# Fitting a helical minibinder to a DUF6894 protein

A surface that mixes nonpolar side chains with carboxylates poses a chemical problem: a partner must cover the nonpolar groups without stripping water from charges it cannot compensate. The DUF6894 domain-containing protein from Hyphomicrobiales presented such a site, made of a helix, neighbouring strands and an acidic loop.

Target sequence, possibly one domain of the protein: MPRYYFDVREGAQFTPDDEGLEFDSLDAAEHEAACAAAEIGRDWFPKGDSREVTIEVKNEHHQRVLTITVSLEISRVETAHLE

Starting binder, 75 residues long: MSEQERVGEIIEYFAKLGVYSEVYLNWIYSLLKEVAKDEEFKREARELVERMERRYIELVGESSEVFRSLYALVE

Predicted structure:
């Protein structure tokens, strides 16, 4: 089974994946990485300083085969006051 | 927040919320690898990993090979 590596970038923080995980196909690895990116955003974007996470997926030959980025943007709107 | 506090908080969320992809779990391993070099933190982290595996099995129905690597970091 092919092995894929999932490096995670959050702003300036980079967490390399030295272990990897086996998946039947790139499509399967992509699905799992997309799930992980969404889950990380769900858990940490509301609380933390980082509002963006990127998972860089590499094959066994150290070639980057896809990237997945999830981001949250929050903009407060100040209402004009005419009272 | 220190890296140890951050990694501990991530693991607490995992133990609380439940359904997580193996890629997320592998990310936790990669984070823990950096902070588990501190022997005092290892005792705390071991308890967290045990709770994490229990919850994972409860929700997924089986463990993951990533847990063997996690235990090796914190034993």

All structures and binding outcomes described here were predicted by computation, and none was measured. Each step altered the best design so far, called the baseline, and was compared with it.

## Step 1: Y20K

Lysine replaced binder Y20, a loop residue that hydrogen-bonded to target D43. The variant was predicted to bind more tightly and became the baseline.

K20 bonded through its backbone to target E39, as binder G18 now did to R42. Binder S21 lost its side-chain bond to E39 but reached the E32 backbone and C35. Since lysine formed no salt bridge, the gain probably came from a resettling of the loop.

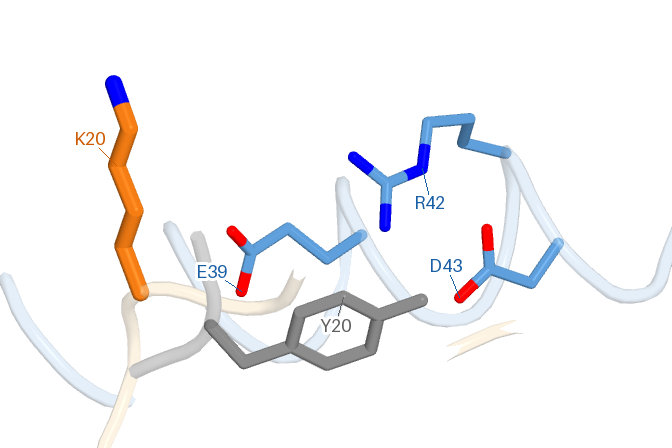
Y20K beside target E39, R42 and D43, with the old side chain gray, the new one orange and target residues blue. In every panel, a dashed line is a polar contact in that particular model; the discussion ignores those that don't recur across predictions.

## Step 2: V49L

V49, in the binder's third helix, had no lasting contact with the target and was changed to leucine. The modelled interaction stayed about as strong, and the baseline stood. Leucine made no lasting contact either, which plausibly explained the indifference.

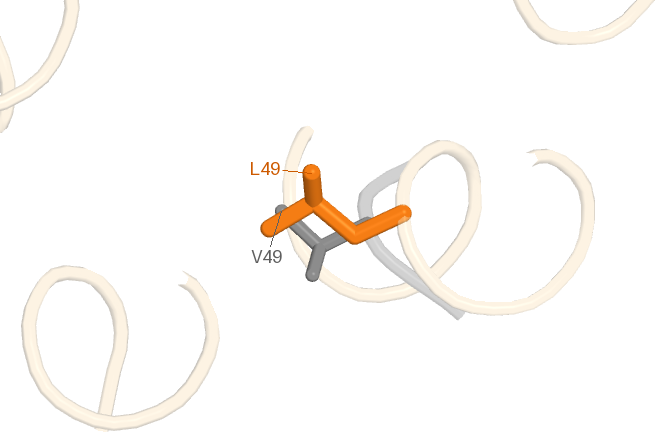
V49L, with no target residue near enough to be drawn.

## Step 3: V23Y

Binder V23, in the second helix, nestled among target F6, F23, E32, A33 and A36. Replacing it with tyrosine gave a far poorer predicted binder, and valine was kept. The variant could not be placed reliably on the target, suggesting that the pocket lacked room for an aromatic ring.

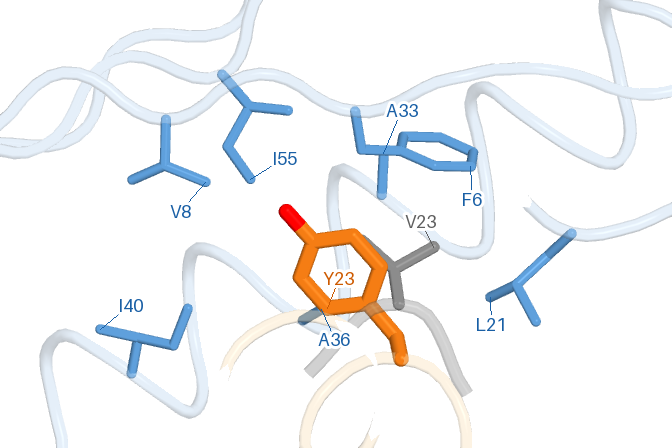
V23Y with target residues including F6, A33, A36 and I55.

## Step 4: V23S

The same pocket-filling valine was exchanged for serine. The modelled interaction became much weaker, and the substitution was dropped. No dependable binding arrangement emerged. Smallness alone was apparently insufficient, since serine offers less nonpolar surface and a hydroxyl that is costly to bury.

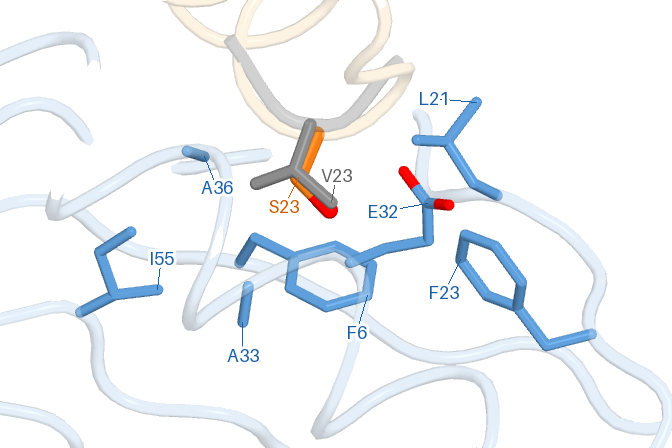
V23S, overlaid on the baseline pose, with target F6, F23, A33 and A36.

## Step 5: K20R

Arginine replaced binder K20, whose backbone bonded to target E39. The two designs were about level by the score, so lysine stayed. R20 made the same bond, consistent with a position that worked mainly through its backbone.

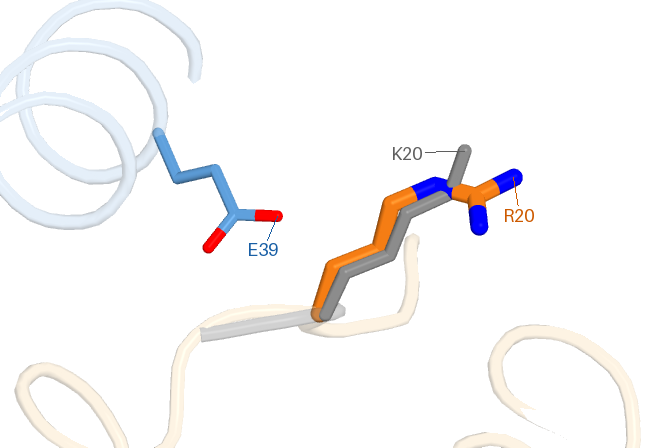
K20R beside target E39.

## Step 6: Y13N and E40G

Binder Y13, in the first helix, lay against target D43 and K47, while E40, in the third, had no steady partner on the target. They became asparagine and glycine, respectively. The pair was superior by the score, and both substitutions entered the baseline.

N13 rested on target W44, and G40 stayed out of contact. Position 13 was the likelier contributor because it lay at the interface, but neither substitution was tested alone.

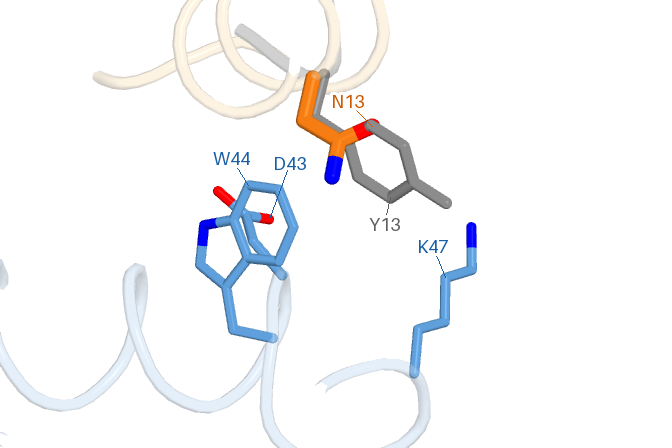
Y13N with target D43, W44 and K47.

## Step 7: V23L and W27K

Leucine replaced binder V23 in its pocket, and lysine replaced W27, which lay one helical turn away across target V8, E10, T15 and I40. Predicted binding was far weaker, and neither was retained.

The resulting complex was too uncertain to interpret. Leucine might have crowded the pocket, or lysine might have brought a charge against nonpolar groups, but the effects could not be separated.

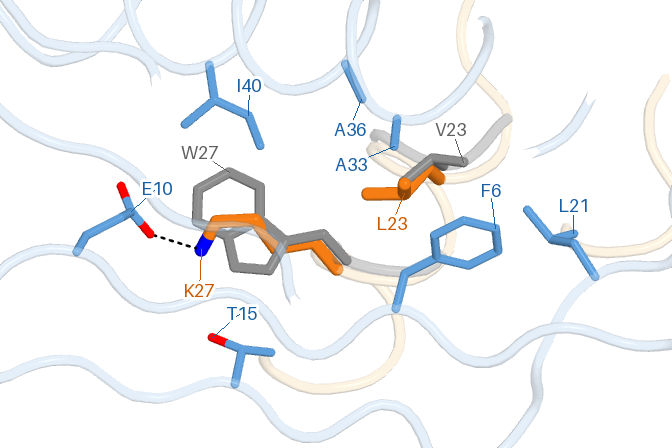
V23L and W27K with target residues including F6, T15, A36 and I40.

## Step 8: S21L and W27F

Binder S21 hydrogen-bonded from the loop to target E32 and, through its backbone, to E39, while touching C35 and A36. It became leucine, and binder W27, spanning target V8, E10, T15 and I40, became phenylalanine. This variant was far inferior by the score and was set aside.

It found no well-defined position on the target. Replacing a small hydrogen-bonding residue with a bulky one was a plausible cause, although W27F could also have contributed.

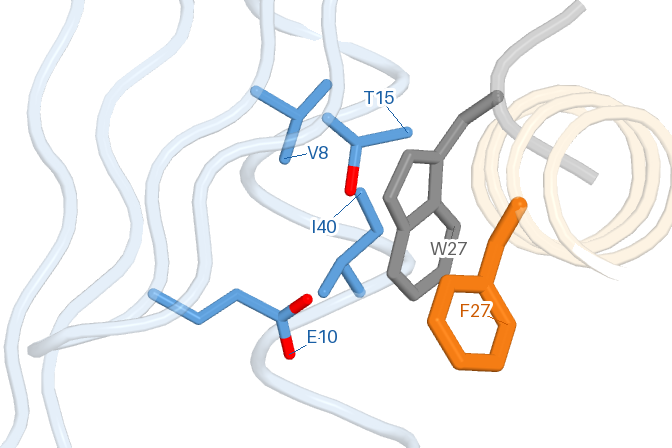
W27F, overlaid on the baseline pose, with target V8, E10, T15 and I40.

## Step 9: E22Y

E22, at the start of the binder's second helix, only grazed target L21 and E32. With tyrosine there, the design was predicted to bind much more weakly, so glutamate remained.

Y22 made a backbone hydrogen bond to target E32, while binder S21 lost its bond to that residue's side chain. The ring may have disturbed its neighbour, but these small shifts did not readily explain so large a loss.

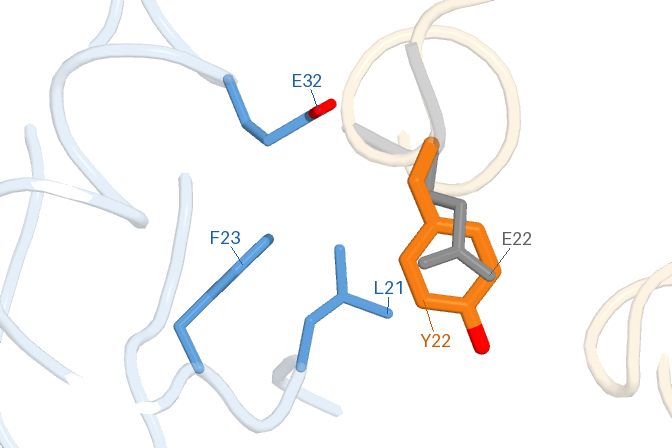
E22Y with target L21, F23 and E32.

## Step 10: W27N

Binder W27, covering target V8, E10, T15 and I40, was now changed alone, to asparagine. Predicted binding was essentially unchanged, and the baseline kept tryptophan.

N27 retained only the V8 contact. Binder L17 shifted from target D43 to R42, and binder N13 left W44. Despite its broad footprint, the indole ring appeared dispensable.

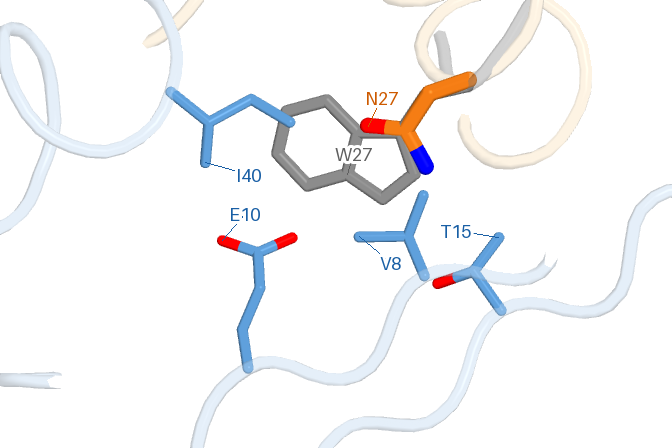
W27N with target V8, E10, T15 and I40.

## Step 11: V23E

Glutamate took the place of binder V23 among target F6, F23, E32, A33 and A36. The result was a much poorer predicted binder and was discarded. No trustworthy complex was obtained, probably because a carboxylate would have to shed water in a largely nonpolar pocket beside the like charge of E32.

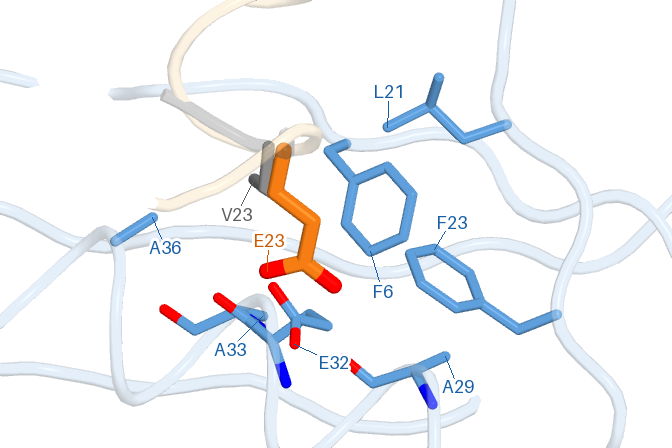
V23E, overlaid on the baseline pose, with target F6, F23, E32 and A36.

## Step 12: V23R

Arginine was then substituted for the same enclosed valine. The modelled interaction weakened sharply, leaving the baseline intact. The binder's placement was again uncertain. Any attraction to target E32 was presumably outweighed by the difficulty of housing a long, charged side chain.

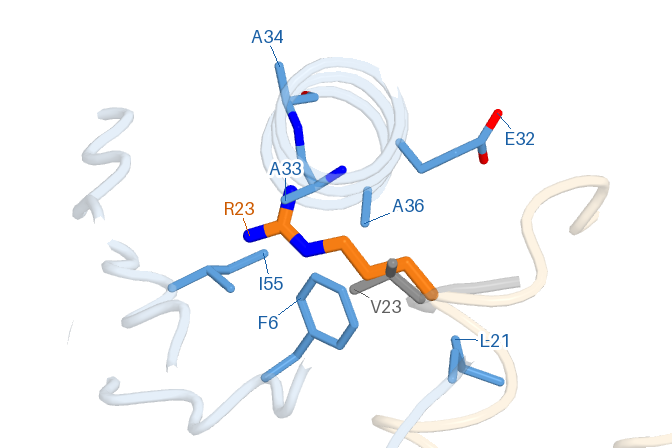
V23R, overlaid on the baseline pose, with target F6, E32, A33 and A36.

## Step 13: V19E

V19, in the binder's loop, lightly brushed target E39, R42 and D43. Its replacement by glutamate was markedly inferior by the score and was not carried forward.

E19 only skimmed E39. The backbone bonds from binder G18 to target R42 and from K20 to E39 disappeared, as did the contact of binder L17 with D43. Binder K20 gained a salt bridge to D43, S21 a bond to E39 and W27 a contact with W44, but these did not compensate. Repulsion from the acidic helix had probably displaced the loop.

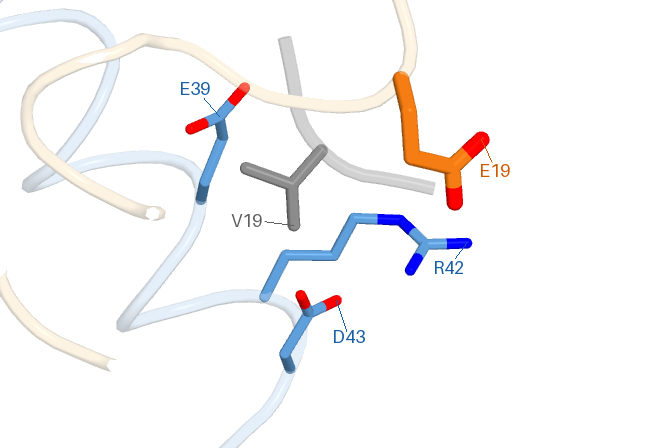
V19E with target E39, R42 and D43.

## Step 14: E9D

Binder E9, which leaned from the first helix onto target W44, was shortened to aspartate. The variant was a comparable predicted binder, and E9 stayed. D9 scarcely reached W44, suggesting that this contact contributed little.

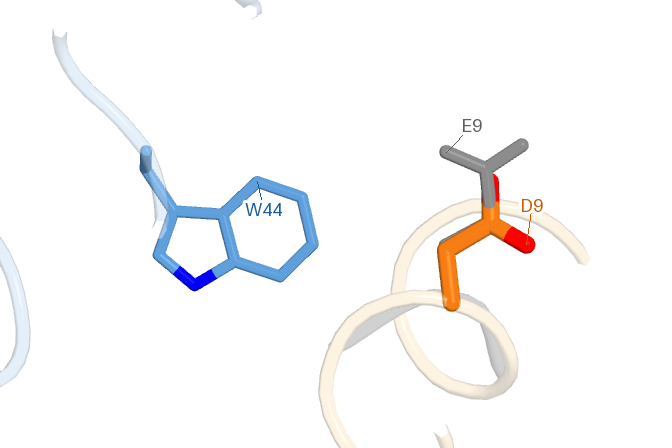
E9D beside target W44.

## Step 15: K20H and N26L

Histidine replaced binder K20, with its backbone bond to target E39. Leucine replaced N26, a second-helix residue that bonded to target D17 and touched L21. Together they left the modelled interaction about as strong, and neither was adopted.

H20 kept the backbone bond and added a side-chain bond to E39, while L26 lay along target D17, E19, G20 and L21. Among other shifts, binder N13 bonded to D43 and binder V23 lost touch with target F23. Gains and losses may have cancelled.

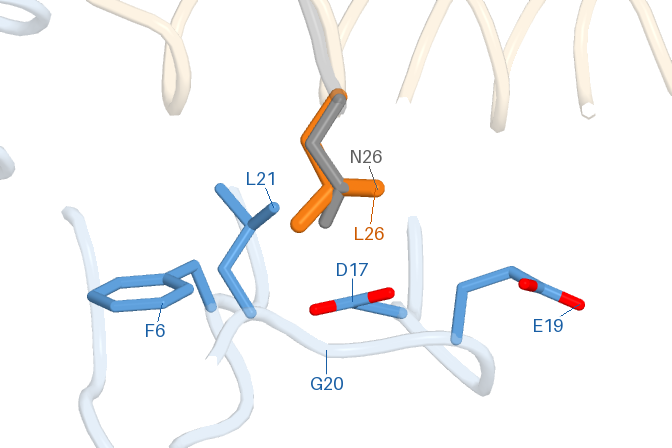
N26L with target F6, D17, E19, G20 and L21.

## Step 16: Y24A

Binder Y24, in the second helix, pressed against target A36, E39 and I40 and hydrogen-bonded to D43. It was cut back to alanine. The variant was predicted to bind far more tightly and became the baseline.

A24 touched only A36. Binder E22 gained a backbone bond to target E32, and K33 a salt bridge to E19. Binder N13 moved from W44 to D43, which L17 released. Tyrosine, for all its contacts, may have been a wedge that kept the surrounding surfaces from seating well.

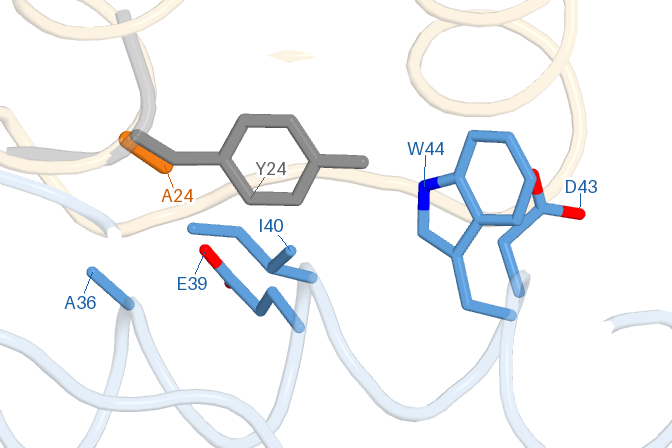
Y24A with target A36, E39, I40, D43 and W44.

## Step 17: N26H

Binder N26, still bonded to target D17 and resting on L21, became histidine. By the score there was little to choose between them, and asparagine was retained. H26 preserved both interactions and added packing against D17 and G20, while binder Y29 bonded to target E19. Extra contact along this loop seemed to bring little benefit.

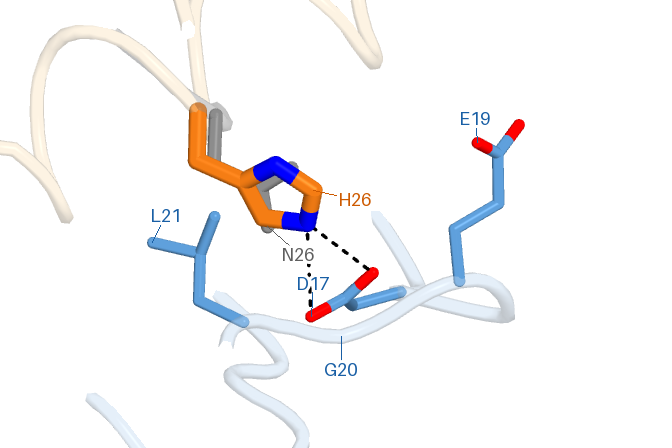
N26H with target D17, E19, G20 and L21.

## Step 18: S30F

Phenylalanine replaced binder S30, a second-helix residue in marginal contact with target T15, P16 and D17. Predicted affinity hardly moved, and the baseline stood.

F30 lay against target T15, D17 and E19, but binder L31 lost its contact with T15, and Y29 and K33 lost theirs with E19. The ring appeared merely to take over surface from its neighbours.

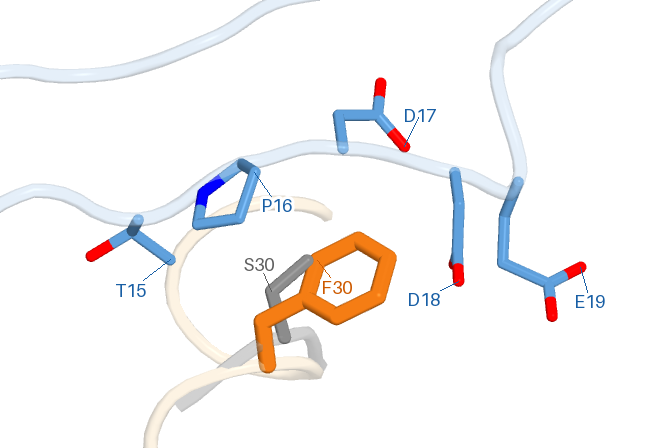
S30F with target T15, P16, D17, D18 and E19.

## The design with Y13N, Y20K, Y24A and E40G

The best design overall was the baseline established in step 16. It was predicted to bind far more tightly than the start, and its interface was modelled with confidence.

Final sequence: MSEQERVGEIIENFAKLGVKSEVALNWIYSLLKEVAKDEGFKREARELVERMERRYIELVGESSEVFRSLYALVE

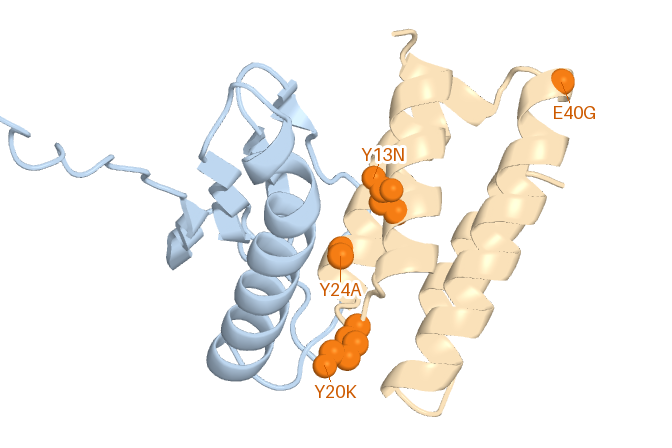
The whole final complex, with the target pale blue, the binder pale orange and side chains that differ from the start as orange spheres.

## What the predictions favored

The predictions favored a close, compact fit around target A36. At binder position 23 they preferred small, nonpolar valine, and aromatic, polar and charged replacements all cost heavily. At position 24, alanine was much preferred to tyrosine.

The adjoining binder loop held target R42, E39 and E32 through hydrogen bonds, many from its backbone. Lysine or arginine suited position 20. The predictions argued against glutamate at 19 and tyrosine at 22, although the original residues there made little contact. Serine at 21 and asparagine at 13 were also favored, but only on the evidence of paired substitutions.

Binder positions 9, 26, 27 and 30 each tolerated a change, and added contacts at 26 and 30 brought no predicted gain. Overall, the predictions favored keeping valine in the pocket, preserving the loop's backbone bonds, and avoiding both bulk at position 24 and negative charge beside target E39 and D43.